# Side-chain edits in a minibinder against a Saccharopolyspora mannose-6-phosphate isomerase

The starting design was a 65-residue, three-helix minibinder set against a cupin-superfamily mannose-6-phosphate isomerase from Saccharopolyspora, or possibly one domain of that protein. All structures and outcomes described here were computed, and the estimated effects on binding have not been tested by experiment.

Target sequence: MTARAVVVHAGDAEIIQAGTTQTLLADSSATGGVTGANLISIPAGGDGAHPHVHEKSAEVFYVLDGAMEILLDDRIETVGKGGFVVVPPGVPHAFAATADSAVEIFIYIAPGVDRFDFFRLLQRITRGEEPESALEDVQDRYDVHFTTSPVWDAAGRR

Starting binder sequence: MRPSLSELVELYREYREAAIIVAAGGPGASEEDRERAERLYKRLMRWYLLPIRSQEIRRLAARPR

The binder's first helix lay along target residues T148 to A154, and Y41 of its second helix rested on target T147 and T148. In the following loop, binder L49 and L50 met a largely hydrophobic surface formed by target H50, L122, I125 and F146. The third helix reached the target loop around D47, while binder arginines paired with target D47, E132 and E136. In each round, a script edited the running best.

## Round 1: M45R and R58K

Together, M45R and R58K were predicted to strengthen binding, and both entered the running best. At the end of helix 2, methionine had grazed target Q139 and F146, whereas arginine grazed E136 and F146. In helix 3, K58 kept the salt bridge to target D47 without the old arginine's close approach to target R157. Reduced repulsion may have helped, but this round could not separate the edits.

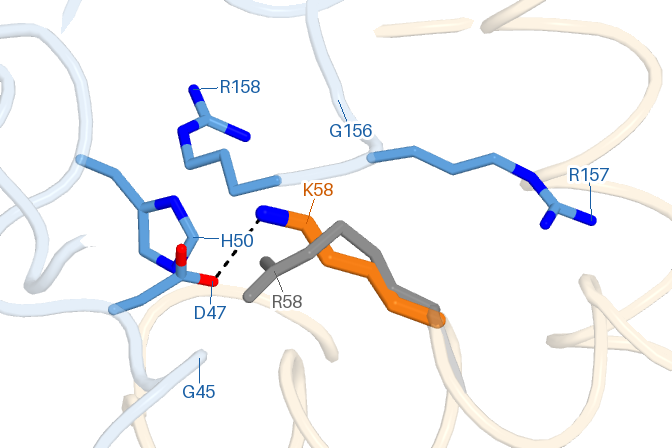
R58K beside target D47, H50, R157 and R158, with the old side chain gray, the new one orange and target residues blue. The close-ups each come from a single predicted structure, whose polar contacts are dashed; the text counts only contacts that most of the models share.

## Round 2: L50W and P51S

The variant with L50W and P51S scored far below the running best. Leucine in the binder loop had lain against target I125, T126 and L135; tryptophan instead met A49, F118, L122 and F146. Serine at the start of helix 3 kept proline's contact with target D47 but not T20, and binder Y48 lost its backbone hydrogen bond to target H50. Extra bulk or the loss of proline's rigidity could have disturbed the loop.

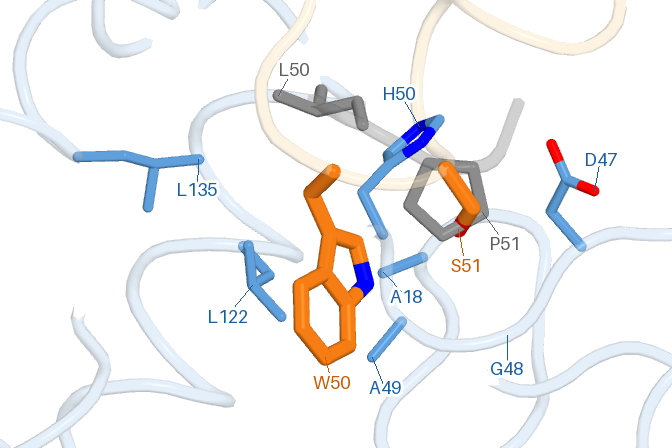
L50W and P51S with target D47, A49, H50, L122 and L135.

## Round 3: R45N and R46Y

R45N with R46Y underperformed in silico. Asparagine found no stable partner, and tyrosine in the adjoining loop traded a salt bridge with target E136 for packing against E132, S133, L135 and E136. Binder Y41 also lost its hydrogen bond to the target T147 backbone. Broader packing apparently did not make up for removing positive charge beside this acidic helix.

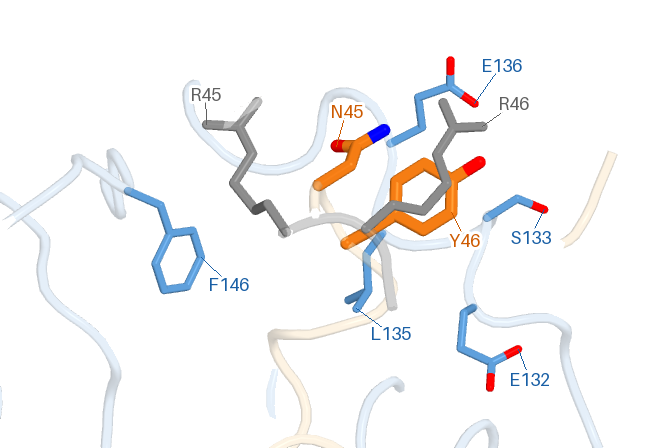
R45N and R46Y with target E132, S133, L135, E136 and F146.

## Round 4: A23L

A23L was predicted to destabilize the complex. Alanine in helix 1 had only brushed target P150, V151 and A154. Leucine packed against V151, but binder Y15 and R16 lost hydrogen bonds to target T148 and the D153 backbone, respectively, and binder A19 left target P150. The larger side chain probably pushed the helix out of its seat.

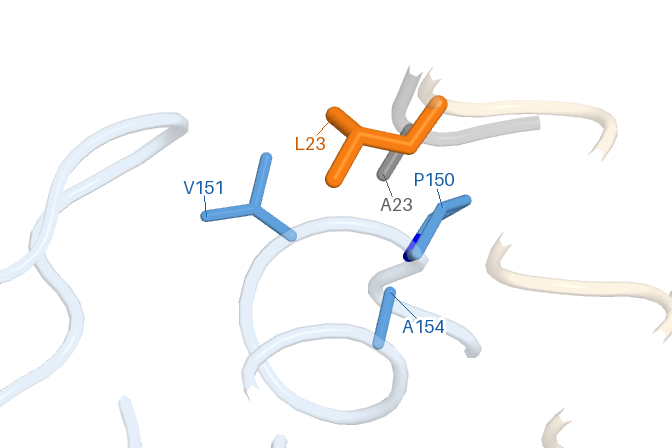
A23L with target P150, V151 and A154.

## Round 5: L50V

L50V was superior by the score and was carried forward. Where leucine had spanned target I125, T126 and L135, valine settled on I125, and binder Q55 gained contact with target G46. A compact, branched side chain may have let the loop and helix 3 sit more comfortably while remaining hydrophobic.

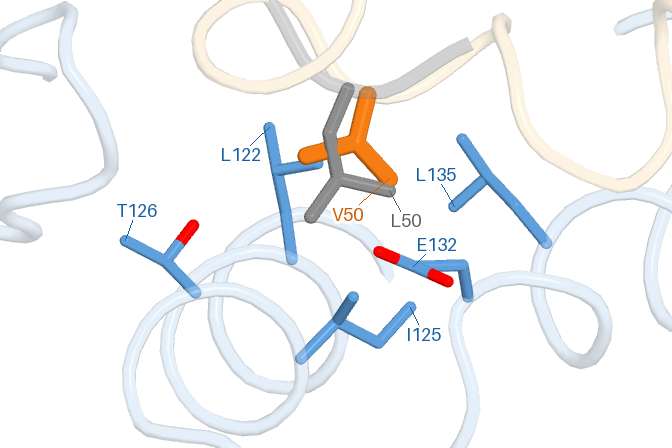
L50V with target L122, I125, T126, E132 and L135.

## Round 6: L49F and R53V

Combining L49F with R53V gave a variant that scored far below the running best and could not be placed reliably on the target. Leucine had fitted against target H50, L135 and F146, and arginine in helix 3 had formed a salt bridge with target E132. Crowding by the ring, loss of the charge pair, or both could have been responsible.

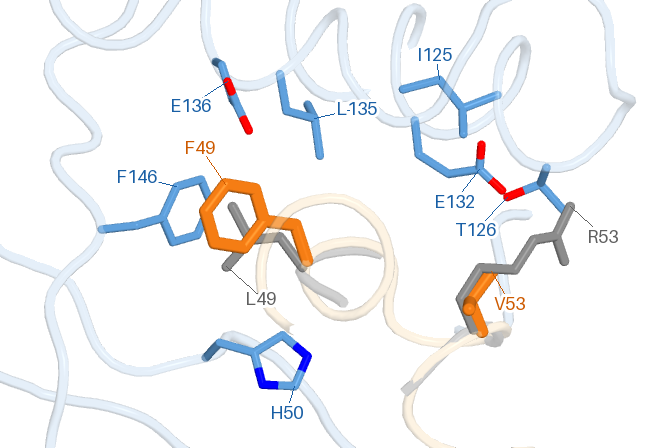
L49F and R53V with target H50, E132, L135 and F146.

## Round 7: R16K

R16K scored about level with the running best and was not retained. Arginine in helix 1 had donated hydrogen bonds to the backbone of target D153 and A154, while lying near the like-charged R157. Lysine touched this stretch only lightly. Either those bonds contributed little, or reduced repulsion offset their loss.

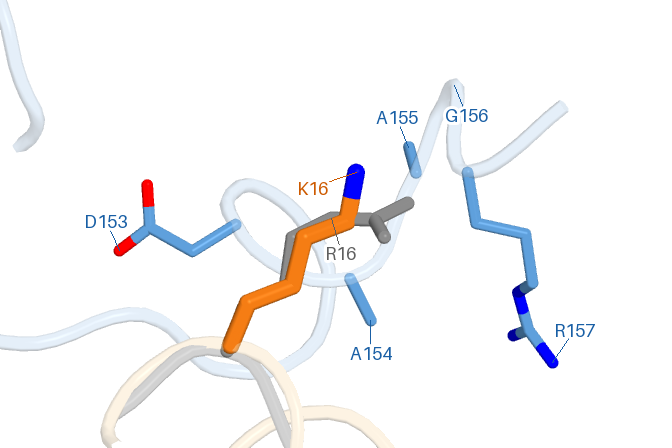
R16K with target D153, A154, G156 and R157.

## Round 8: K58N

K58N was predicted to weaken binding greatly. The salt bridge to target D47 became a neutral hydrogen bond, binder P51 lost its packing on D47, and binder R16 lost its bond to the target D153 backbone. Since arginine and lysine had both paired with D47, a long, positive side chain seemed important here.

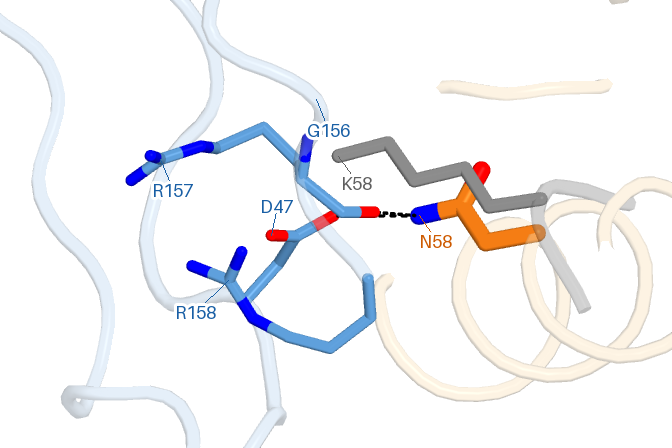
K58N with target D47, R157 and R158.

## Round 9: Q55E

Q55E outperformed the running best in silico and replaced it. Glutamine in helix 3 had rested on target G46; glutamate also packed against D47 and hydrogen-bonded to its backbone. A carboxylate is a good acceptor for a backbone amide, which may have outweighed placing another negative charge near D47.

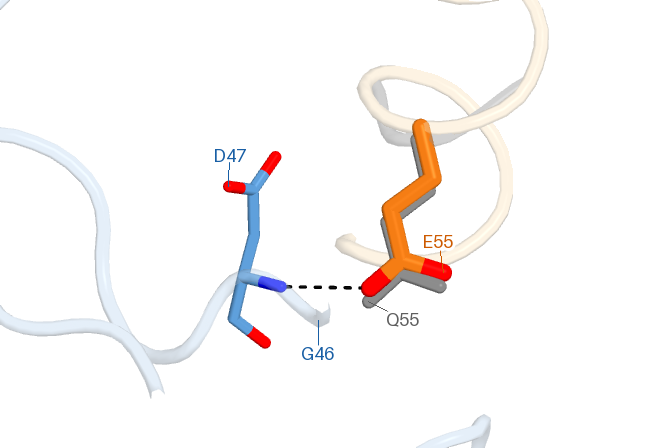
Q55E with target G46 and D47.

## Round 10: R45M

The reversion R45M was far inferior by the score. In the running best, R45 now packed against target E136, formed a salt bridge with it and hydrogen-bonded to the F146 backbone. Methionine, similarly long but uncharged and unable to donate such a bond, held no lasting contact. This single edit showed the predicted value of arginine here, at least in this background.

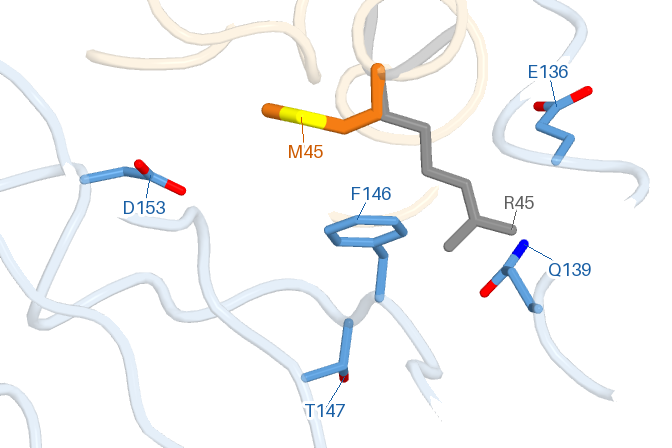
R45M with target E136, Q139, F146 and T147.

## Round 11: Y48D

Y48D underperformed severely in silico, leaving the binding pose uncertain. Tyrosine in the binder loop had packed on target H50 and hydrogen-bonded to it through the binder backbone. Aspartate could in principle keep that bond, so lost aromatic packing or an added negative charge near the target's acidic helix was the likelier cause.

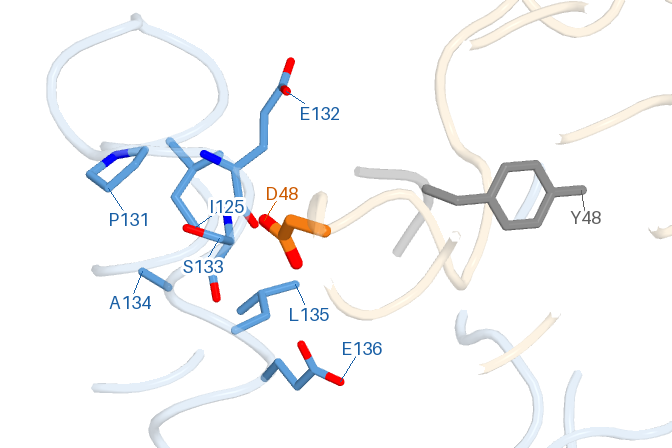
Y48D laid onto the earlier design's pose, with target I125, E132, L135 and E136.

## Round 12: Y41R

Y41R was predicted to destabilize the complex markedly, and no dependable pose emerged. Tyrosine in helix 2 had covered target T147 and T148 and hydrogen-bonded to the T147 backbone. Arginine can also donate hydrogen bonds, but its flexible, charged chain was presumably a poor substitute for a ring on this uncharged stretch.

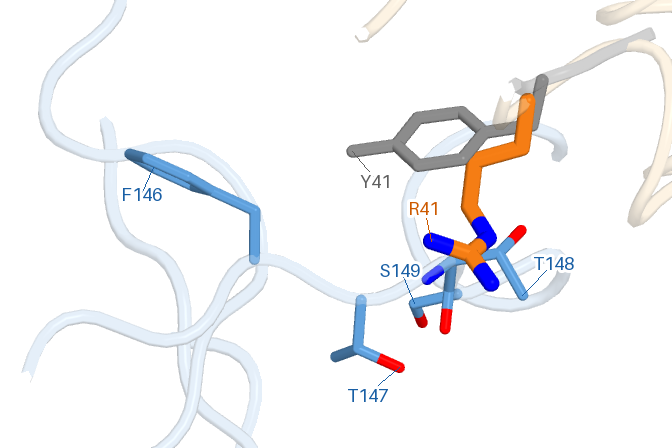
Y41R laid onto the earlier design's pose, with target F146, T147, T148 and S149.

## Round 13: R2Y and P51A

R2Y with P51A scored far below the running best, without a convincing placement. Near the binder's N-terminus, R2 had formed a salt bridge with target E132, while P51 had packed on target T20 and D47. Both replacements of this proline had fared badly, but each came with another edit, so its own contribution remained unresolved.

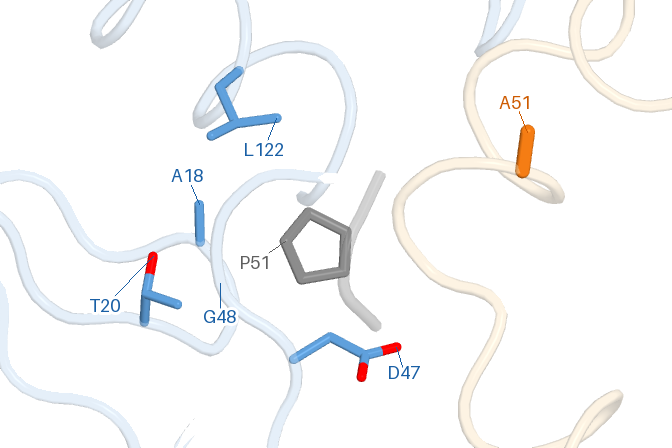
P51A laid onto the earlier design's pose, with target A18, T20, D47 and L122.

## Round 14: R2L and R45Q

The pair R2L and R45Q was predicted to weaken binding substantially. Leucine gave up the salt bridge to target E132 and found no replacement. Glutamine merely skimmed target F146, losing arginine's bonds to E136 and the F146 backbone, and binder Y41 lost its bond to the target T147 backbone. Given round 10, removing R45 might alone have explained the decline.

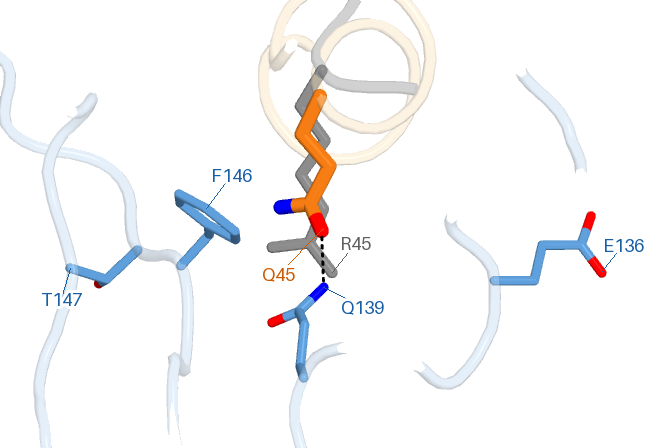
R45Q with target E136, Q139, F146 and T147.

## Round 15: L49A

L49A was greatly inferior by the score, and its position on the target could not be established. A methyl group was probably too short to fill the space leucine had occupied among target H50, L135 and F146, which suggested that this loop residue was a hydrophobic anchor.

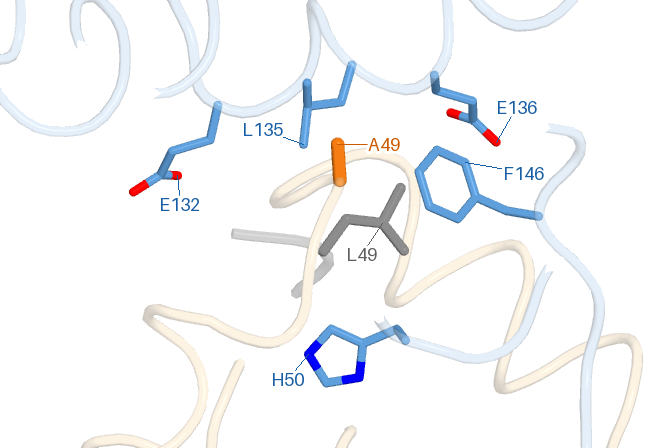
L49A laid onto the earlier design's pose, with target H50, L135 and F146.

## Round 16: V50F

V50F underperformed by a wide margin in silico. Valine had by now been packing on target I125 and L135; phenylalanine kept I125 but shifted toward T126 and E132. Binder R45 lost its bond to the target F146 backbone, and binder P51 its contact with target D47. As tryptophan may have done, the ring appeared to displace its neighbours.

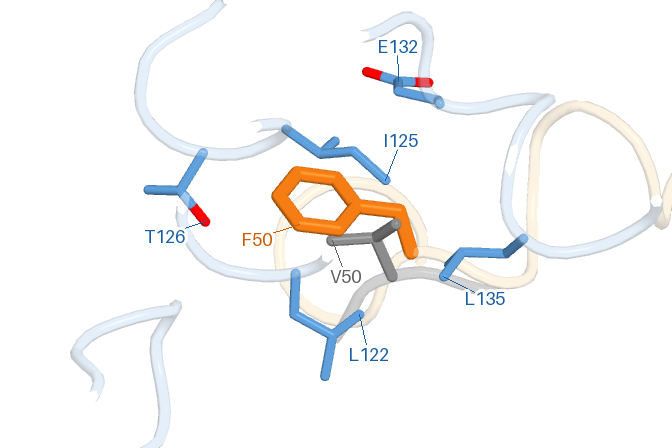
V50F with target I125, T126, E132 and L135.

## Round 17: R16L and A23F

R16L together with A23F scored far below the running best and yielded no trustworthy pose. Leucine could not supply arginine's hydrogen bond to the target A154 backbone, and phenylalanine added bulk where alanine had just reached target P150, V151 and A154. Rounds 4 and 7 made crowding the more plausible cause, though neither edit was tested alone.

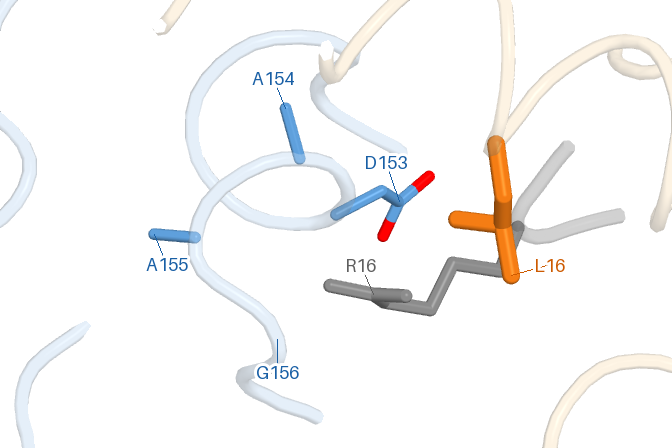
R16L laid onto the earlier design's pose, with target D153, A154, A155 and G156.

## The final design and the target's preferences

The best design overall came from round 9 and carried M45R, L50V, Q55E and R58K. It scored far above the starting design, and its interface was predicted with confidence.

Final binder sequence: MRPSLSELVELYREYREAAIIVAAGGPGASEEDRERAERLYKRLRRWYLVPIRSEEIKRLAARPR

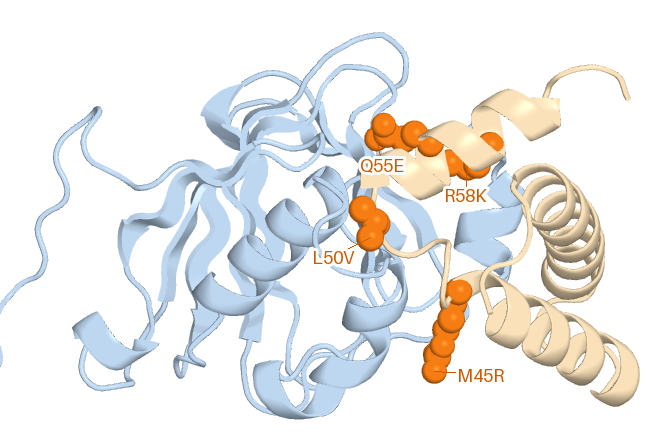
The whole final complex, with the target pale blue, the binder pale orange and side chains that differ from the start as orange spheres.

The predictions favored a closely fitted hydrophobic centre: binder Y48 on target H50, L49 among target H50, L135 and F146, and a compact V50 on target I125 and L135. They also favored binder Y41 on target T147 and T148, and a small residue at binder position 23, probably to let helix 1 lie close.

Around this centre, they favored positive side chains facing target acids, most clearly binder R45 at E136 and K58 at D47, together with binder E55 bonded to the D47 backbone. Support for binder R2, R46, P51 and R53 came only from paired edits, and position 16 tolerated lysine as well as arginine. The changes to avoid, by these predictions, were added bulk at binder positions 23 and 50, trimming L49, charged replacements for Y41 or Y48, and neutral residues at 45 or 58.